The RelE/ParE family toxin of a type II toxin-antitoxin system from Pasteurellaceae presents a mixed surface, where aromatic rings and leucines lie among charged side chains, many of them positive. A binder has to cover the greasy parts while leaving the polar groups between them with either water or a partner.

The target sequence is: MNKISKRSLNFSVRALTELEDILTSVGEYTNSARSVAKLRSLFFEKFDFISEFPKAYKVQSDGSRYAFCQRYRIVYEYNEVENNVFILTVLHSLKKYP

The starting design, a 93-residue minibinder, is: MSREELRRELRAALEELRRRLKEDGHEIEEQGSEDIGPTEIIARYDKLSPEEKAMLEELRRRFGVKIERFERDGVDYVELSLTPENYRLLEEQ

Co-folded model of the target and the binder:
Amino acid sequence: MNKISKRSLNFSVRALTELEDILTSVGEYTNSARSVAKLRSLFFEKFDFISEFPKAYKVQSDGSRYAFCQRYRIVYEYNEVENNVFILTVLHSLKKYP
Amino acid sequence: MSREELRRELRAALEELRRRLKEDGHEIEEQGSEDIGPTEIIARYDKLSPEEKAMLEELRRRFGVKIERFERDGVDYVELSLTPENYRLLEEQ
Repeated sequence: MNKISKRSLNFSVRALTELEDILTSVGEYTNSARSVAKLRSLFFEKFDFISEFPKAYKVQSDGSRYAFCQRYRIVYEYNEVENNVFILTVLHSLKKYP
Repeated sequence: MSREELRRELRAALEELRRRLKEDGHEIEEQGSEDIGPTEIIARYDKLSPEEKAMLEELRRRFGVKIERFERDGVDYVELSLTPENYRLLEEQ
């Protein structure tokens, strides 16, 4: 079967704010537009992967799923009925584990 | 090599890496599913043995998995993740 090559990809206000804050912080820390551009590309590469393979990652008890992008965890939900991906939050992957 | 053989070998190599890292006492971050097996693994690169580093390089060379190094708080990490091609291969059965 020819799967939908890309799902509808939506971002919560929280996730957009966190992503912007992350990229701004990296720009300030590194003083490097190249470093910011590289990280941005890695995030969007992963978002593209998630939109193509939304079920690649284990569903958690709260219904969410997550993927890694280097030091960050991308938390999302996939709605099979609506065939959409909703990016809920972006946070440090090795910090604040339950 | 057939796609079936390639799938089995990729799956087995990922499982062996995961097993070896856990047996050697590494703290790892991992993702995967029962159907596909390991799909993402993050470990401290500076803690890996030469043998474990060679296993990562073999996976990259033979199967084209993504290997990315990154630093967090002065600590050197490595992330293994699947490409879309890797995932499609494993998903096929």

All structures and binding effects described here are computed, not measured. Each variant makes one substitution in the baseline, the best binder design so far.

The binder's Glu30, on its first strand, only grazes target Tyr66 and Phe68. What does leucine in place of Glu30 do? The variant scores about level with the baseline and is set aside. Leucine merely brushes target Phe68, so its hydrophobic surface probably has little chance to be buried.

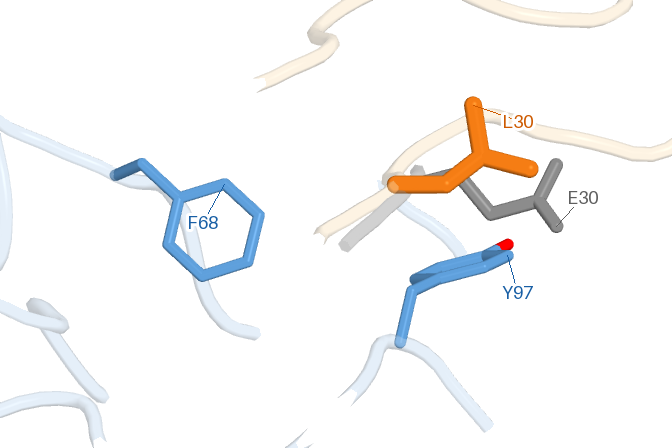
Leucine in place of Glu30, with the old side chain in gray, the new one in orange, and target Phe68 and Tyr97 in blue. These views use one predicted model apiece and draw its polar contacts as dashes; the discussion ignores those that don't recur across predictions.

On the second strand, binder Glu40 forms a salt bridge with target Lys46, lies against target Tyr57 and Phe68, and hydrogen-bonds to that tyrosine and to the phenylalanine's backbone. How does proline in place of Glu40 fare? It is predicted to bind worse and is dropped. No reliable bound arrangement emerges, so the cause is an inference: proline cannot make glutamate's polar interactions, and it may also distort the strand.

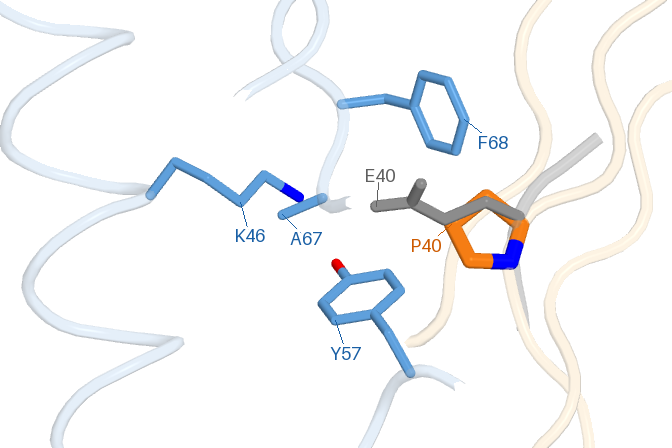
Proline in place of Glu40, with target Lys46, Tyr57, Ala67 and Phe68.

Binder Phe70, on the third strand, rests against target Gln70 and Arg71. What follows from asparagine in place of Phe70? Predicted binding is essentially unchanged, and phenylalanine stays. Asparagine hydrogen-bonds to target Gln70, which may make up for the lost packing.

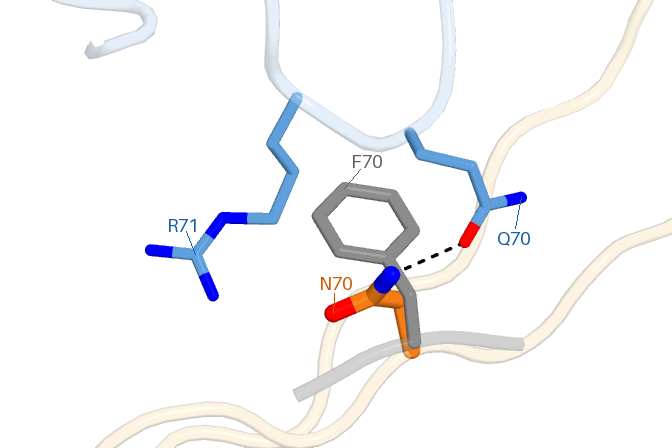
Asparagine in place of Phe70, with target Gln70 and Arg71.

From the binder's third helix, Arg88 pairs with target Glu52 and leans on target Phe53. What is the effect of phenylalanine in place of Arg88? This variant underperforms in silico and is discarded. The model cannot place it on the target with confidence. A plausible reading is that a ring cannot replace arginine's combination of a stem that packs and a tip that carries charge.

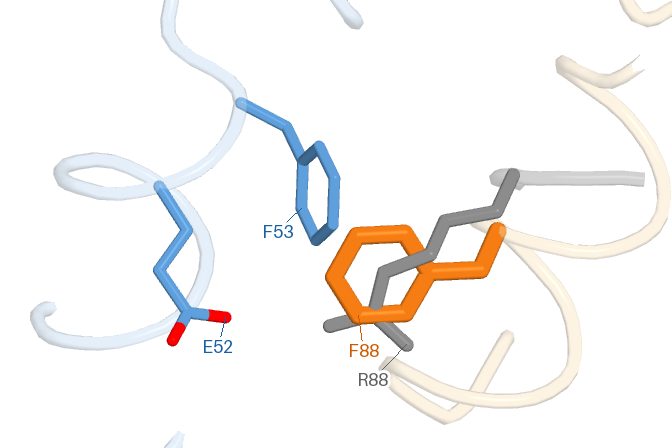
Phenylalanine in place of Arg88, with target Glu52 and Phe53.

Glu68, on the binder's third strand, has no lasting contact with the target. Does isoleucine in place of Glu68 change the prediction? It scores about the same, so the baseline stands. Isoleucine does settle against target Leu42, but that contact alone seems insufficient to matter.

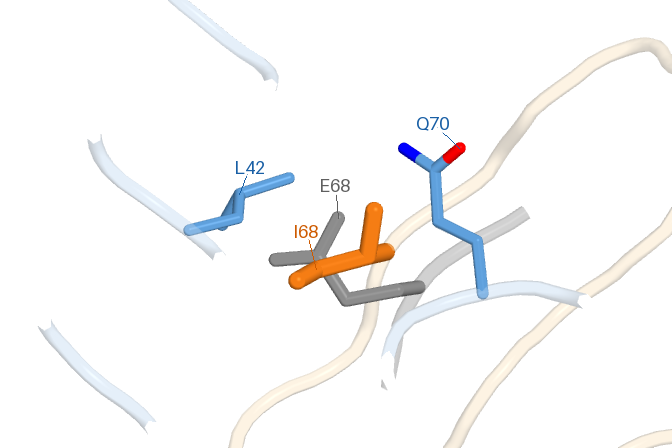
Isoleucine in place of Glu68, with target Leu42 and Gln70.

Binder Gly32, on the first strand, sits just within reach of target Lys58. What happens with aspartate in place of Gly32? By the model, the variant is about as likely to bind as before, and it is not kept. Aspartate forms a salt bridge with target Lys58, and their backbones hydrogen-bond. The cost of pulling water away from the charges may cancel the benefit.

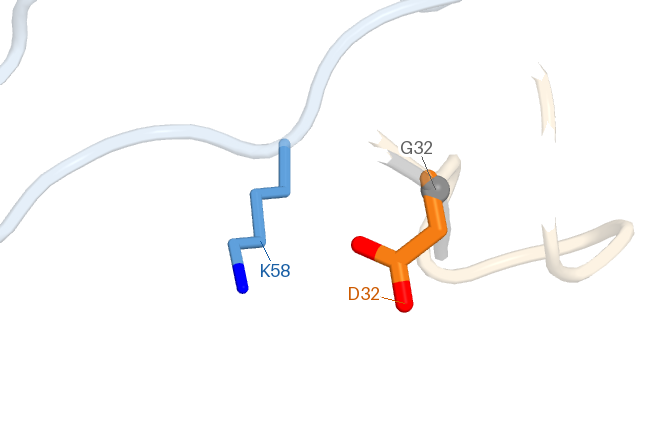
Aspartate in place of Gly32, with target Lys58.

Lys66, on the binder's third strand, makes a salt bridge with target Glu45. How does arginine in place of Lys66 compare? The two are expected to bind about equally, and lysine remains. Arginine makes the same bridge, suggesting that either positive group serves.

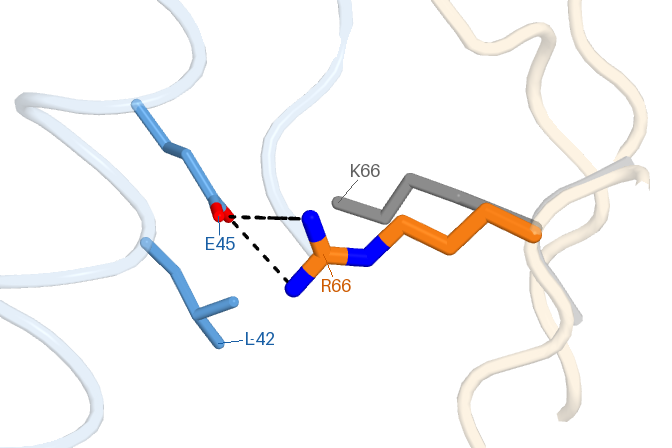
Arginine in place of Lys66, with target Leu42 and Glu45.

Binder Glu68 still lacks a steady partner on the target. What does reversing its charge, with lysine in place of Glu68, do? The result is a tie in silico, leaving the baseline as it is. Lysine lies along target Leu42 and forms a salt bridge with target Glu45. Since binder Lys66 already pairs with that glutamate, another positive charge may add little.

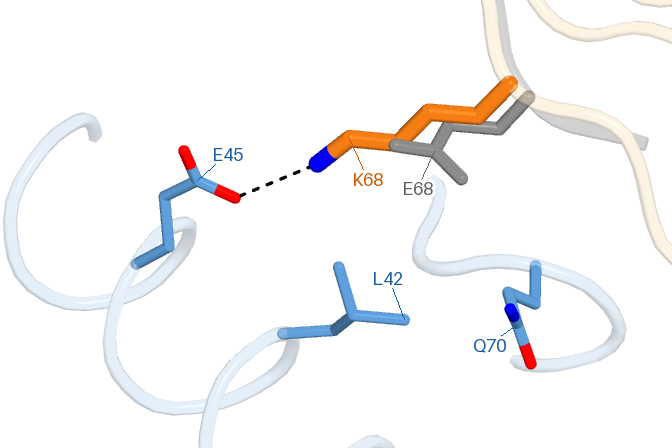
Lysine in place of Glu68, with target Leu42, Glu45 and Gln70.

Glu71, on the binder's third strand, hydrogen-bonds through its backbone to target Arg71. What comes of the shorter aspartate in place of Glu71? Predicted binding holds steady, and the substitution is not adopted. The residue now hydrogen-bonds to target Tyr29 instead, apparently an even exchange.

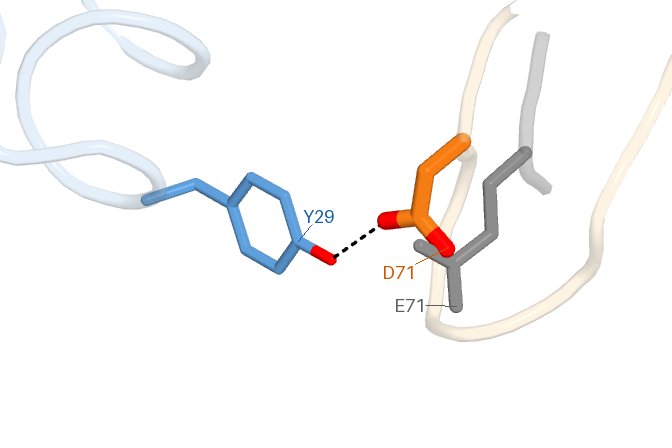
Aspartate in place of Glu71, with target Tyr29.

Binder Glu30 makes only glancing contact with target Tyr66 and Phe68. Where does aspartate in place of Glu30 land? It scores alongside the baseline and is left behind. Aspartate has no stable target contact, although binder Thr39 gains a hydrogen bond to the backbone of target Ala56. Together with the leucine result, this suggests that side chain 30 contributes little.

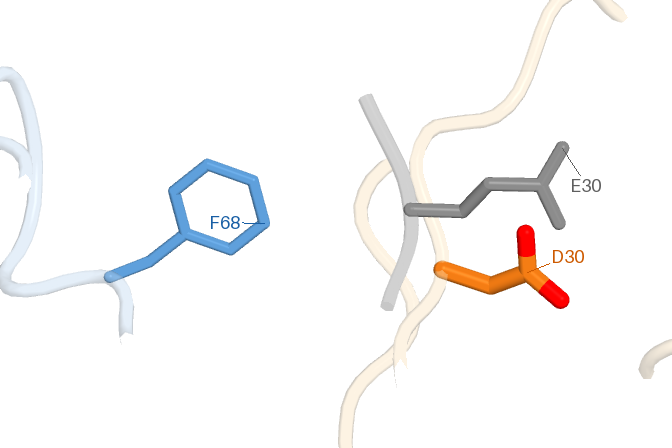
Aspartate in place of Glu30, with target Phe68.

On the fourth strand, binder Glu79 hydrogen-bonds to the backbone of target Gln70. What does neutral glutamine in place of Glu79 do? The model finds no real difference, so glutamate stays. Glutamine bonds to the backbones of both target Phe68 and Gln70, while binder Arg72 comes close to the like charge of target Arg71. Hydrogen bonding may matter more than negative charge at position 79.

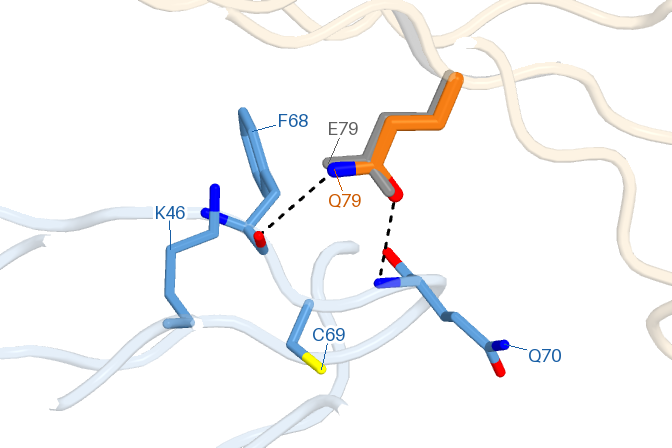
Glutamine in place of Glu79, with target Lys46, Phe68, Cys69 and Gln70.

Binder Arg72, on the third strand, lies against target Arg71 and hydrogen-bonds to target Ser93. How does asparagine in place of Arg72 fare? It is predicted to bind better and becomes the baseline. Asparagine nestles against target Arg71 and Leu94 and hydrogen-bonds to target His92, and binder Phe70 now reaches that leucine too. A small, neutral side chain probably eases repulsion and allows a closer fit to this positive patch.

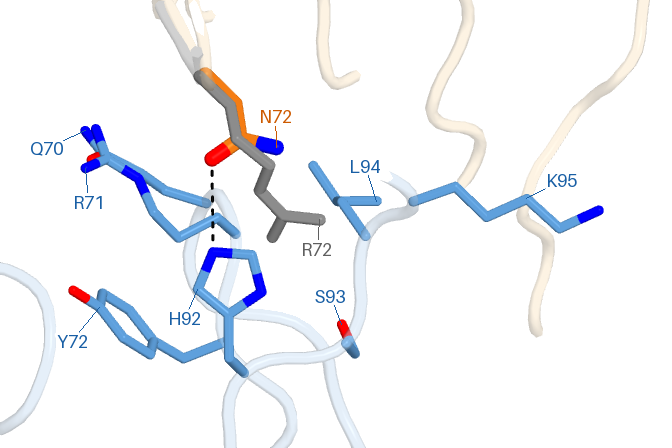
Asparagine in place of Arg72, with target residues including Arg71, His92, Ser93, Leu94 and Lys95.

Ser81, on the binder's fourth strand, hardly meets target Lys46. What results from arginine in place of Ser81? The variant scores below the new baseline and is rejected. Arginine gains a salt bridge with target Glu45 but brings its charge near target Lys46, and binder Glu79 loses its bond to the backbone of target Gln70. Those costs seem to outweigh the new bridge.

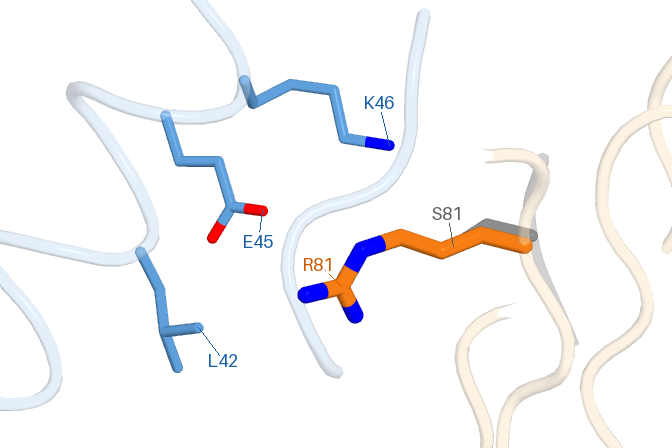
Arginine in place of Ser81, with target Leu42, Glu45 and Lys46.

In the baseline carrying Asn72, binder Glu79 still bonds to the backbone of target Gln70. How does glutamine in place of Glu79 behave in this setting? Once more it is expected to bind about equally and is not retained. Glutamine again engages the backbones of target Phe68 and Gln70, but binder Glu40 loses its hydrogen bond to target Tyr57, possibly offsetting the gain.

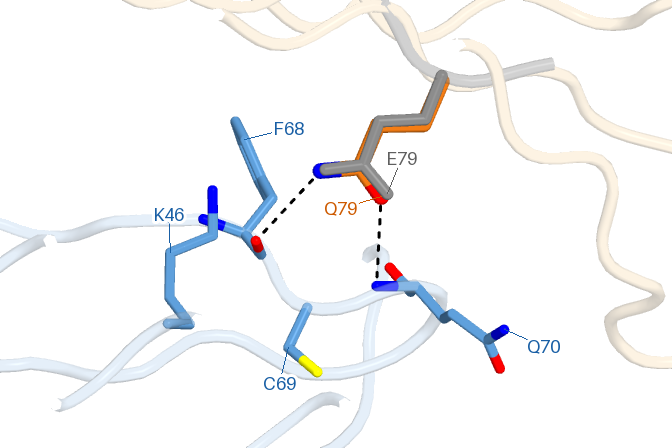
Glutamine in place of Glu79, shown with target Lys46, Phe68, Cys69 and Gln70.

Binder Glu68 now skims target Leu42 and Gln70. What is the effect of methionine in place of Glu68? This variant outperforms the baseline in silico, so Met68 is carried forward with Asn72. Methionine presses against both target residues, and binder Glu29 picks up contact with target Leu94. A flexible, uncharged chain may fit here better than branched isoleucine or charged lysine, though those were tried on an earlier baseline.

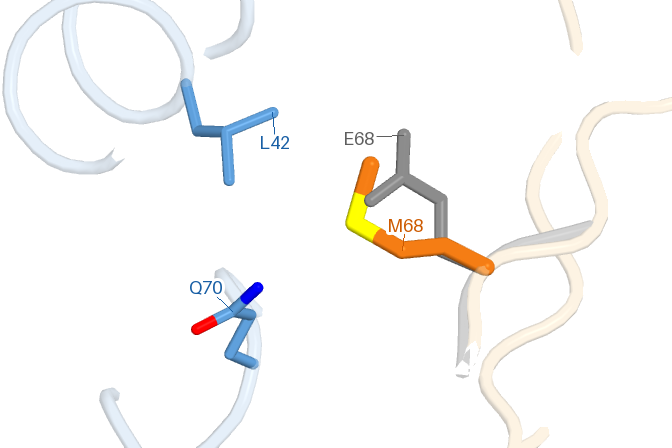
Methionine in place of Glu68, with target Leu42 and Gln70.

Binder Glu79 retains its hydrogen bond to the backbone of target Gln70. What happens with lysine in place of Glu79? The variant is expected to be a far weaker binder and is discarded. Its modelled complex is too uncertain to read contacts from. Because glutamine is tolerated, losing the negative charge is unlikely to be the whole cause. Lysine's charged tip cannot accept a hydrogen bond and may be repelled by target Lys46.

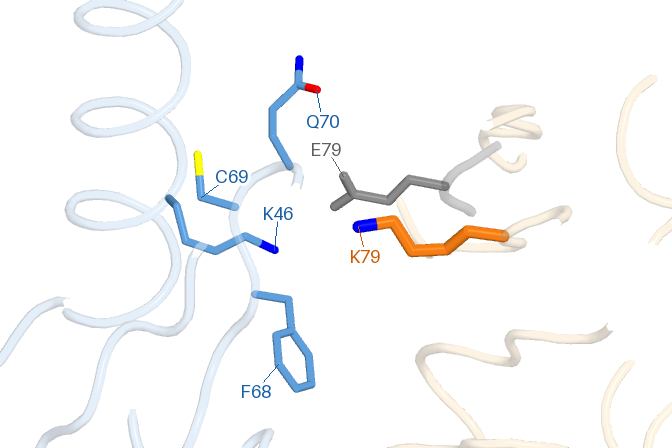
Lysine in place of Glu79, with target Lys46, Phe68, Cys69 and Gln70.

Thr39, on the binder's second strand, lightly touches target Ala56 and Tyr57. What does valine in place of Thr39, exchanging a hydroxyl for a methyl, do? By the model it is more likely to bind, and Val39 joins the baseline. Valine fits against target Phe49 and Tyr57, whose rings probably prefer a nonpolar neighbor. Nearby contacts shift too. Binder Ser33 gains a backbone hydrogen bond with target Ala56, binder Gln31 trades bonds to the backbones of target Lys58 and Tyr66 for one to that tyrosine's side chain, and binder Glu29 leaves target Leu94.

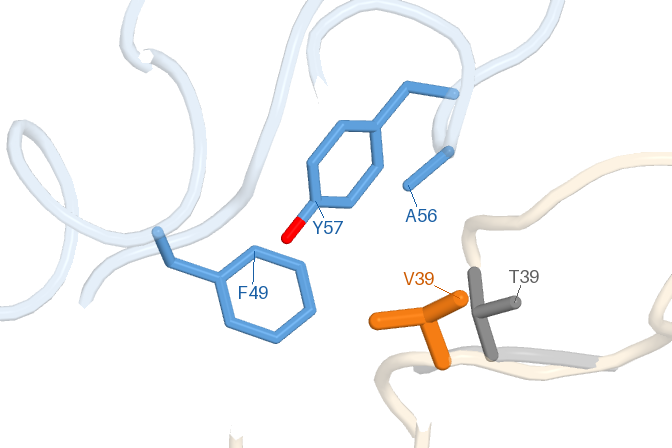
Valine in place of Thr39, with target Phe49, Ala56 and Tyr57.

Binder Asn72 contacts target Arg71 and Leu94 and hydrogen-bonds to target His92. With Met68 and Val39 present in the binder, how does arginine in place of Asn72 compare? It is predicted to bind worse, so asparagine stays. Arginine lies against target Arg71, Leu94 and Lys95 but lacks the bond to histidine. That loss, along with the two positive neighbors, likely explains the decline.

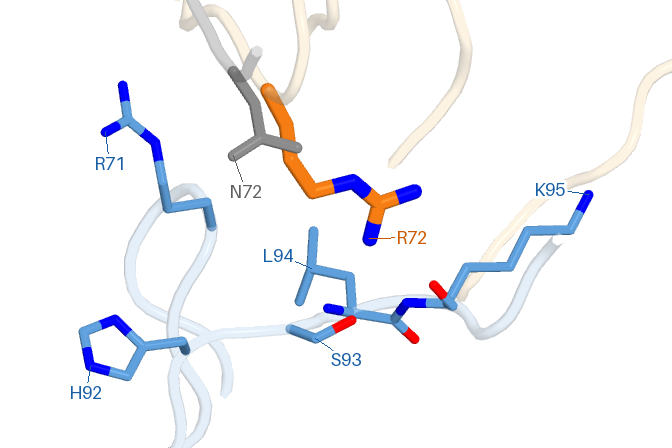
Arginine in place of Asn72, with target Arg71, His92, Ser93, Leu94 and Lys95.

The best design overall carries Val39, Met68 and Asn72. It has a confidently modelled interface and is predicted to bind far better than the starting design.

Its sequence is: MSREELRRELRAALEELRRRLKEDGHEIEEQGSEDIGPVEIIARYDKLSPEEKAMLEELRRRFGVKIMRFENDGVDYVELSLTPENYRLLEEQ

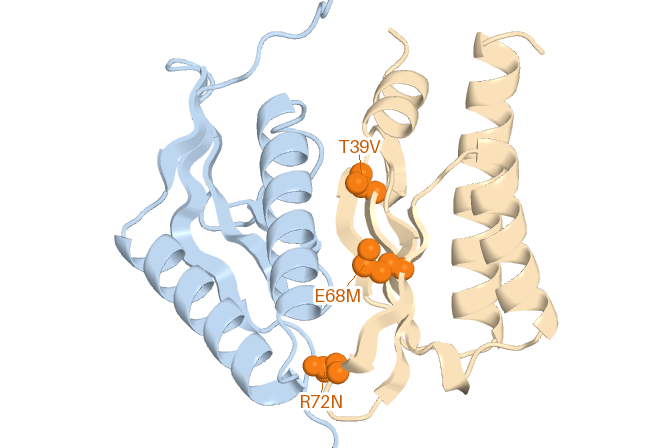
The whole final complex, with the target in pale blue, the binder in pale orange and the side chains that differ from the start as orange spheres.

Against this target, the predictions favor uncharged side chains at three binder positions: a small hydrophobic one at 39 against target Phe49 and Tyr57, a flexible hydrophobic one at 68 against target Leu42, and a compact polar one at 72 beside target His92 and Leu94. In the modelled complex, binder Glu29, Gln31 and Ile42 also cover target Phe68, while binder Pro84 and Tyr87 cover target Phe49 and Phe53, though no variant tests these positions.

The predictions also favor keeping the binder's polar anchors: Glu40 for target Lys46 and Tyr57, Arg88 for target Glu52, and glutamate or glutamine at 79 for the backbone of target Gln70. Lysine and arginine serve equally at binder position 66. The choices to avoid are proline at 40, phenylalanine at 88, and positive charge at 72, 79 or 81, where the target has positive groups nearby. An added salt bridge or hydrogen bond is often not enough to improve predicted binding.